Mutating a nanobody against an antibiotic biosynthesis monooxygenase

The surface covered by this nanobody comprised a helical stretch rich in charged side chains, a short loop, and neighbouring strands bearing hydrophobic residues. It belonged to an antibiotic biosynthesis monooxygenase from Gammaproteobacteria. All structures and outcomes described here were computed, not measured.

Target sequence: MLTIIARPTVDPTQLEKVKAAMLELVMQSRQEEGCLFYELHQDKQQSNRFVFVETWQNKALWKQHMEGEAIRTFNEKISGAIIGFELQEMTKIA

Starting nanobody: QVQLVESGGGLVQVGGSLRLSCVVSGSDFSLFWVGWYRQAPGKRREMVADISGRGRPYYAGSVKGRFTISRDNAKKTSYLQMNNVKPEDTGVYYCRLVFFLDYWGQGTQVTVSS

Folding the sequences together gives this model.
Amino acid sequence: MLTIIARPTVDPTQLEKVKAAMLELVMQSRQEEGCLFYELHQDKQQSNRFVFVETWQNKALWKQHMEGEAIRTFNEKISGAIIGFELQEMTKIA
Amino acid sequence: QVQLVESGGGLVQVGGSLRLSCVVSGSDFSLFWVGWYRQAPGKRREMVADISGRGRPYYAGSVKGRFTISRDNAKKTSYLQMNNVKPEDTGVYYCRLVFFLDYWGQGTQVTVSS
Repeated sequence: MLTIIARPTVDPTQLEKVKAAMLELVMQSRQEEGCLFYELHQDKQQSNRFVFVETWQNKALWKQHMEGEAIRTFNEKISGAIIGFELQEMTKIA
Repeated sequence: QVQLVESGGGLVQVGGSLRLSCVVSGSDFSLFWVGWYRQAPGKRREMVADISGRGRPYYAGSVKGRFTISRDNAKKTSYLQMNNVKPEDTGVYYCRLVFFLDYWGQGTQVTVSS
């Protein structure tokens, strides 16, 4: 099993547009093969910072997600609006 | 540091062909979607084509059947083959890489003349 932690920082002037796109991505991704868990969290102190928490059956199915239409559509909607990004591939240990 | 270098732009006659290249450094190229965009004078930048990390292409309706996007992940390079070019294809062509953050090249000019 693969855990993905993705931490986008959003341009504050585009926050509503990007948040709407992120919510659509969550809904679409939950329907994809191999998606076991997919959530979006918003930082309580810095509202333009978000965390995606994802669990996938394996890395191949996560890569298929990254190749898919949901991600393609998302990339078009958020063009120029992400100002910071970190991603970690993790193993759940507890 | 991710860096993009476009090349292959220039003057081309109506009905002619031109091949653009985008060479990428400083990243795991295979994780990125690659896009080609263009901007004509006085118009917004528009998507021309994009391609997934595994090579699945998509095209704007205005170029479908005339342009072909491709990528060589070993060479970290994307290509845009422009065939049967029209005056409306004139503009600055930009390469885009995206994995949440997006990166843009400086652009390469394509001018279609009669």

Numbering ran sequentially along each chain, not by an antibody scheme. Each mutant was built from, and compared with, the best nanobody so far, called the incumbent.

The predicted outcome for p.Phe99Leu with p.Leu101Ile, both in the binder's CDR3 loop, was a gain, and both were retained. Leu99 kept contact with target Phe85 but gave up Met66 and Leu87, while Ile101 kept target Ile82, Gly84 and Phe85 but left Ile83. Between them, binder Phe100 newly reached target Ile71, suggesting a better seated loop.

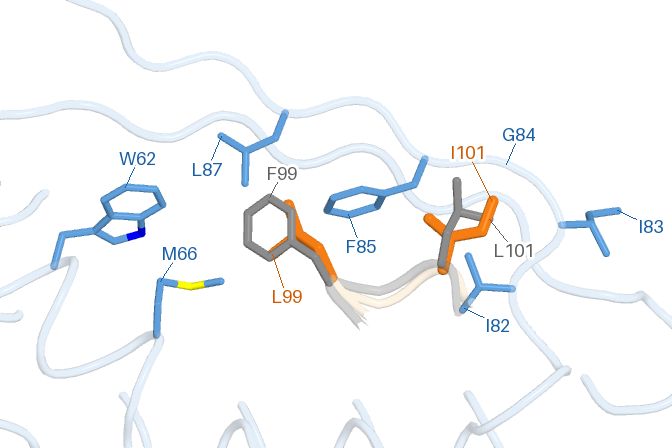
The p.Phe99Leu and p.Leu101Ile sites near target Met66, Ile82 and Phe85, with old side chains gray, new ones orange and target residues blue. Only one of the repeated predictions is pictured each time, with dashes for its possible hydrogen bonds; only those that persist from model to model count as bonds in the text.

Comparing p.Leu31Val plus p.Leu99Val with the incumbent gave the incumbent a large predicted advantage. In CDR1, Val31 added target Met66 to the existing Trp62 contact, and Val99 still met target Phe85. However, binder Arg96 and Phe100 lost their hydrogen bonds to target Asn75, and Phe100 left Ile71, so disturbance of CDR3 may have outweighed the additions.

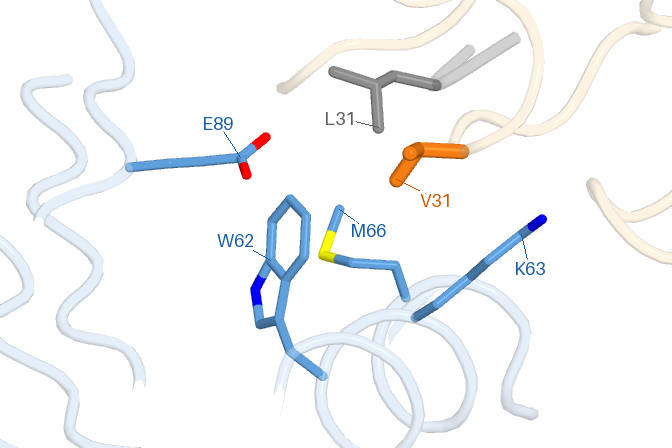
The p.Leu31Val site beside target Trp62 and Met66.

Carrying p.Tyr58His and p.Asp102Glu, the nanobody was expected to outbind the incumbent, and replaced it. In CDR2, His58 preserved the contact with target Arg72 and added a hydrogen bond to Glu69. Glu102, like the shorter aspartate, bonded to target Ser79 and the Gly80 backbone. The added bond offered a plausible explanation, although neither mutation was tested alone.

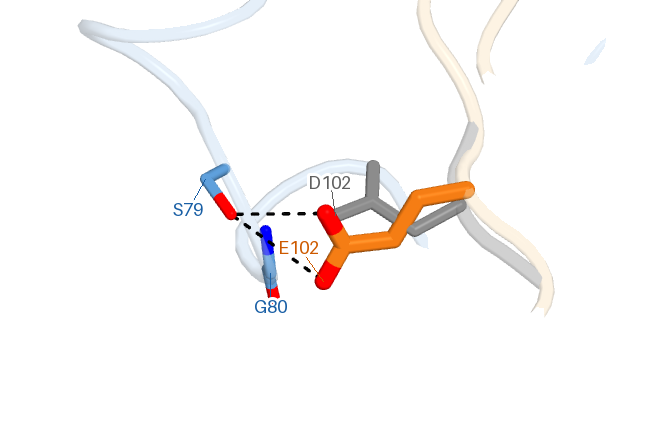
The p.Asp102Glu site beside target Ser79 and Gly80.

With p.Arg96Asn in CDR3, the binder was predicted to underperform the incumbent. Arginine had formed a salt bridge with target Glu76 and a hydrogen bond to the Asn75 backbone. Asparagine, neutral and probably too short, made no lasting contact, and the bond from framework Tyr37 to target Glu76 also disappeared.

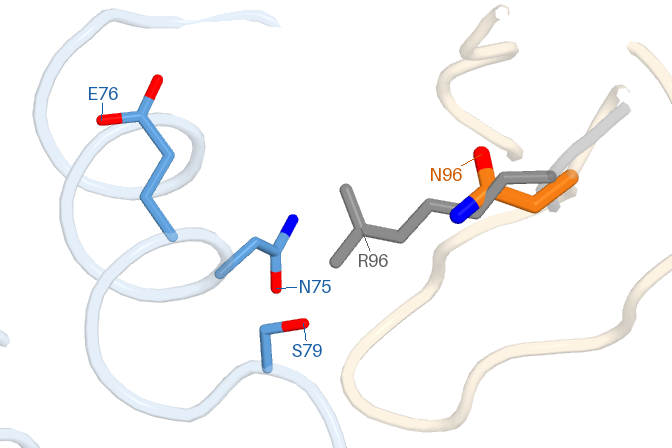
The p.Arg96Asn site with target Asn75, Glu76 and Ser79.

The computed result of p.Ile101Pro with p.Glu102Asp was a large loss. The complex could not be modelled reliably, leaving the new contacts unknown. Because earlier designs had accommodated Asp102, the likelier cause was proline, which restricts the backbone, at a position that had lain against target Ile82, Gly84 and Phe85.

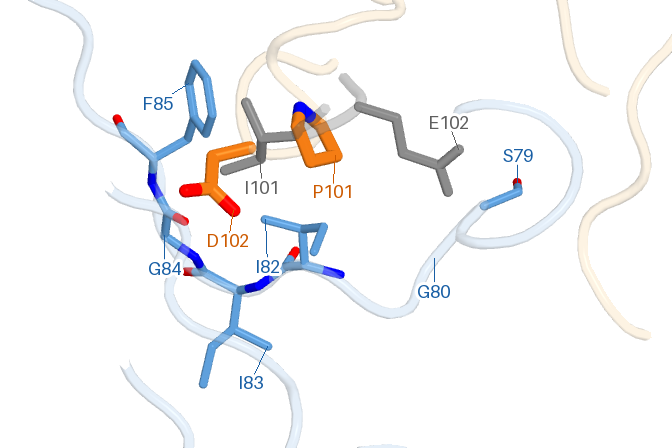
The p.Ile101Pro and p.Glu102Asp sites with target Ser79, Gly80, Ile82 and Phe85.

Between p.His58Ser and the incumbent, the predicted advantage went to the incumbent. Serine lost the hydrogen bond to target Glu69 and only grazed Arg72, while binder Tyr37 and Arg96 lost hydrogen bonds too. Tyrosine and histidine had both rested against that target arginine, suggesting that a ring supplied useful reach.

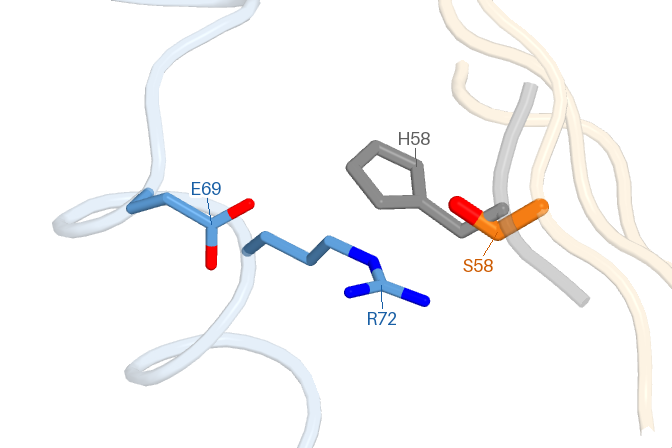
The p.His58Ser site beside target Glu69 and Arg72.

A binder carrying p.Ile101Leu was expected to track the incumbent closely, and was not adopted. Leucine retained target Ile82 and exchanged Gly84 and Phe85 for Ile83. This patch apparently accepted either hydrophobic isomer.

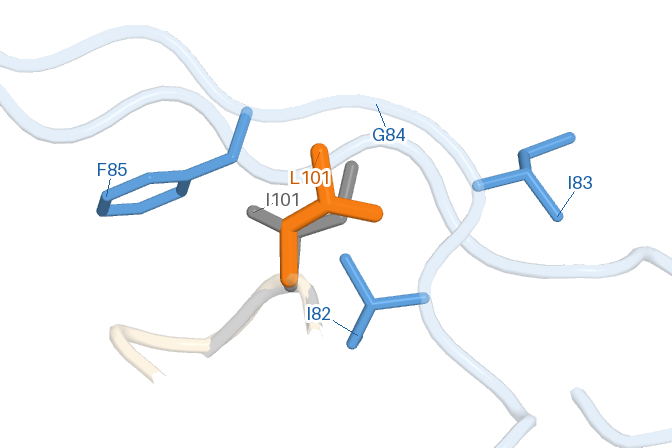
The p.Ile101Leu site along target Ile82 to Phe85.

With p.Ser52Ala in CDR2, the binder outperformed the incumbent in the prediction and succeeded it. Both side chains lay against target Glu67, and nothing changed elsewhere, so the contacts did not explain the gain.

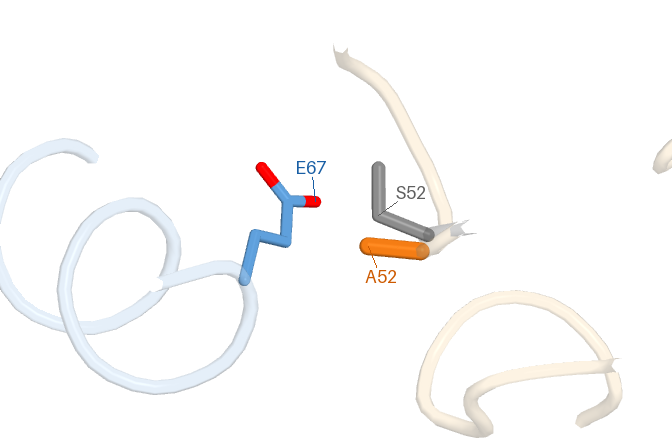
The p.Ser52Ala site beside target Glu67.

The predicted outcome for p.Phe100Tyr was essentially no change, and phenylalanine stayed. Tyrosine kept target Pro8, Phe52, Phe74 and Phe85, along with its backbone hydrogen bond to Asn75, but lost Ile71 and Ile82. This hydrophobic pocket seemed to tolerate an added hydroxyl without rewarding it.

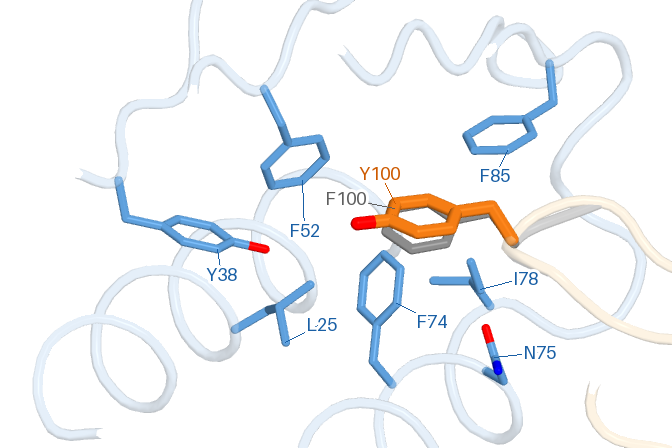
The p.Phe100Tyr site among target Phe52, Phe74 and Phe85.

Setting p.Phe100Tyr plus p.Glu102Val against the incumbent favored the incumbent in computed binding. Tyr100 lacked the contacts with target Pro8, Ile71, Asn75 and Ile82, and valine's nonpolar side chain could not replace the hydrogen bonds to target Ser79 and Gly80. Since tyrosine alone had been neutral, the loss pointed to Val102, by itself or in combination.

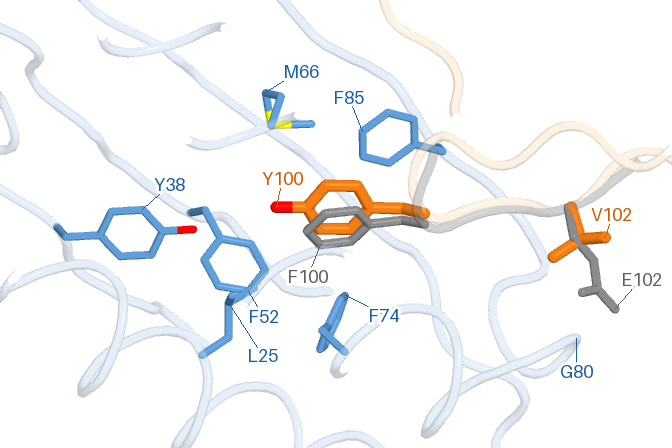
The p.Phe100Tyr and p.Glu102Val sites with target Phe52, Phe74, Gly80 and Phe85.

With p.Asp50Leu and p.Glu102Ser included, the binder was expected to fall far below the incumbent. In CDR2, Leu50 touched target Arg72 but could not form aspartate's salt bridge. Ser102 made no persistent contact with the target loop, and binder His58 lost its bond to target Glu69. Removing polar links at separate sites probably cost more than was saved by removing a negative charge near target Glu76.

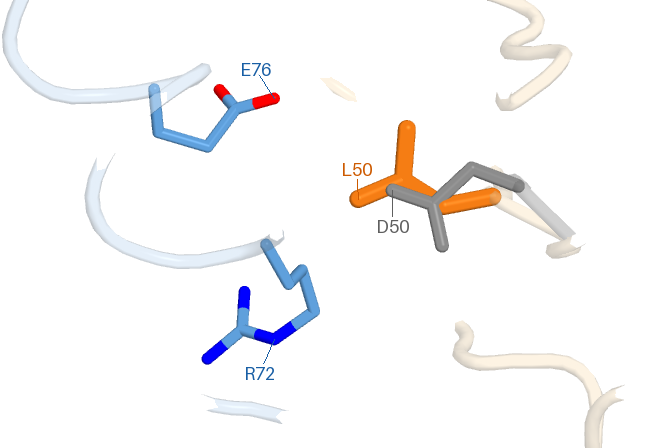
The p.Asp50Leu site beside target Arg72 and Glu76.

With p.Arg54Leu and p.Leu99Gly in place, the modelled binder greatly underperformed the incumbent. Leu54, in CDR2, kept its backbone hydrogen bond to target Glu67 but lost the salt bridge. Gly99 scarcely reached target Phe85, while binder Phe100 and Ile101 lost target Pro8 and Ile82, respectively. Glycine may have loosened CDR3, although the mutations' effects were not separated.

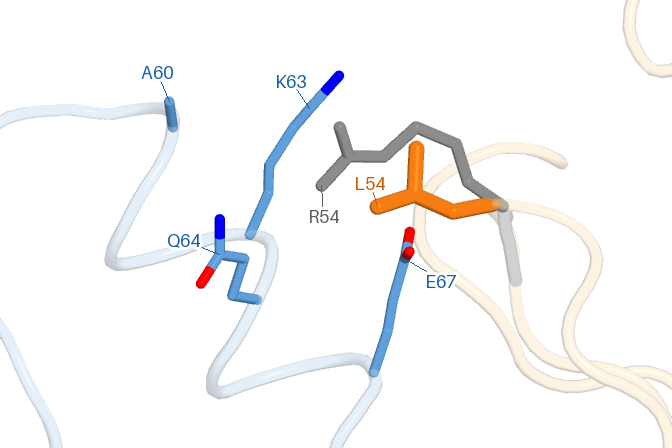
The p.Arg54Leu site near target Lys63, Gln64 and Glu67.

The predicted result of restoring starting residues through p.Leu99Phe and p.Ile101Leu was a loss. Phe99 added target Trp62, Met66 and Leu87, and Leu101 added target Ile83, yet binder Phe100 lost target Ile71 and its bond to Asn75. Leu101 alone had earlier been neutral, suggesting that the bulky Phe99 gained its contacts at its neighbour's expense.

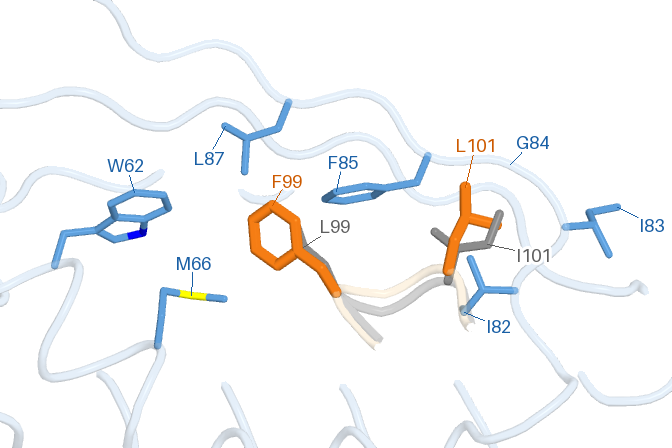
The p.Leu99Phe and p.Ile101Leu sites with target Trp62, Met66, Ile83 and Phe85.

Against p.Asp50Glu with p.Phe100Ile, the incumbent held the predicted advantage. Glu50 preserved the salt bridge to target Arg72, although binder His58 lost its bond to target Glu69. Ile100 retained target Phe74, Ile82 and Phe85 but lost Pro8, Phe52, Ile71 and the Asn75 bond. Poorer filling of the pocket was a plausible cause, but was not isolated.

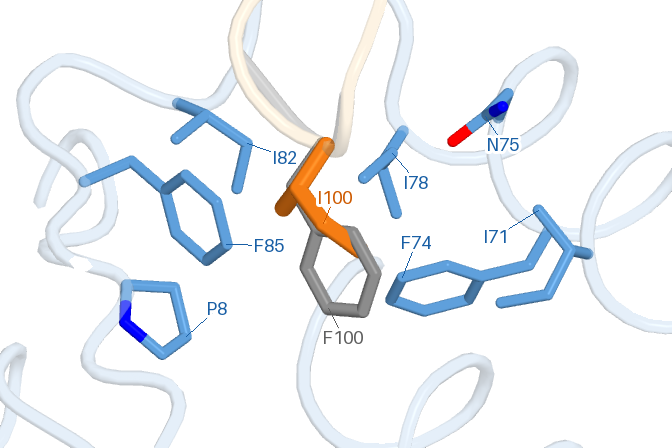
The p.Phe100Ile site among target Pro8, Phe74, Ile82 and Phe85.

A binder bearing p.Arg54His was expected to bind about as well as the incumbent, which was kept. Histidine maintained the packing and backbone bond with target Glu67 and replaced the salt bridge with a hydrogen bond, apparently an adequate substitute.

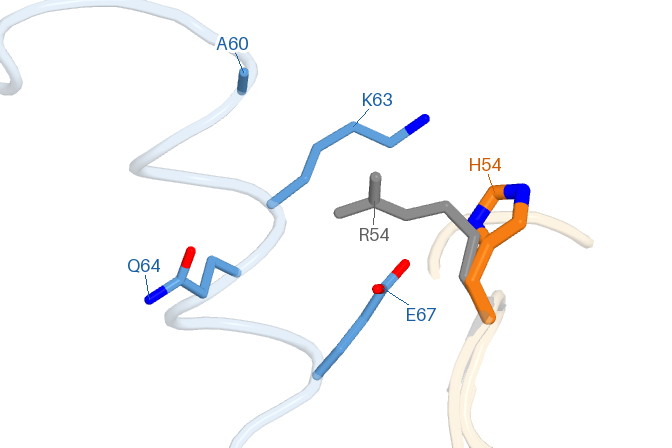
The p.Arg54His site near target Lys63, Gln64 and Glu67.

With p.Gly53Ala and p.Arg54Tyr in place, the binder was predicted to underperform the incumbent. Ala53, like glycine, only brushed target Glu67. Tyr54 lay against that glutamate without the salt bridge or backbone bond, and binder Phe100 lost target Ile71. The missing polar interactions may have mattered, though either mutation could have shifted the loop.

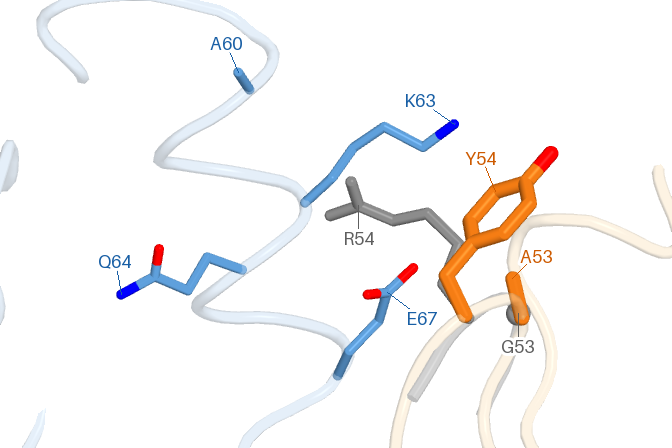
The p.Gly53Ala and p.Arg54Tyr sites near target Lys63, Gln64 and Glu67.

The best design overall carried p.Ser52Ala, p.Tyr58His, p.Phe99Leu, p.Leu101Ile and p.Asp102Glu. Its interface was modelled with confidence, and its predicted binding was far better than that of the starting nanobody.

Final sequence: QVQLVESGGGLVQVGGSLRLSCVVSGSDFSLFWVGWYRQAPGKRREMVADIAGRGRPHYAGSVKGRFTISRDNAKKTSYLQMNNVKPEDTGVYYCRLVLFIEYWGQGTQVTVSS

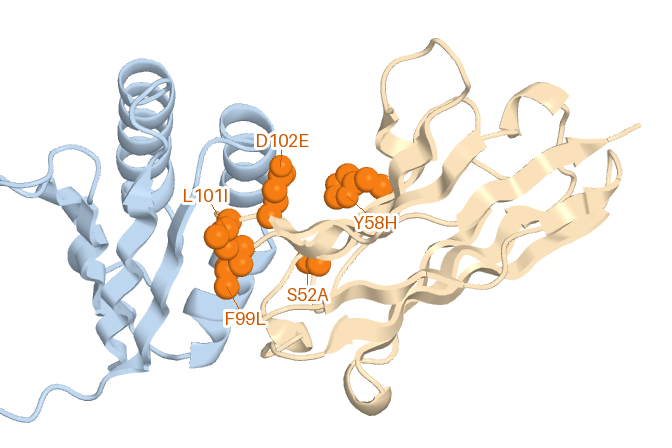
The final complex, with the target pale blue, the binder pale orange and side chains differing from the start as orange spheres.

At the target's hydrophobic patch, the predictions favored an aromatic residue at binder position 100, flanked by leucine at 99 and isoleucine or leucine at 101. Along the helical stretch, they favored binder Arg96 against target Glu76, an acidic residue at binder position 50 against target Arg72, and binder His58 against target Glu69 and Arg72. Target Glu67 was best served by binder Ala52 and arginine or histidine at 54, and the target's Ser79 and Gly80 by a carboxylate at binder position 102. Binder Trp33 and Tyr37 also supplied hydrogen bonds but were never varied.

The predictions disfavored short replacements at binder positions 58 and 96. On the less direct evidence of paired mutations, they also disfavored glycine, valine or phenylalanine at 99, isoleucine at 100, proline at 101, and loss of the polar interactions at 50, 54 or 102. Extra contacts offered no predicted benefit when they came with a poorer fit for binder Phe100.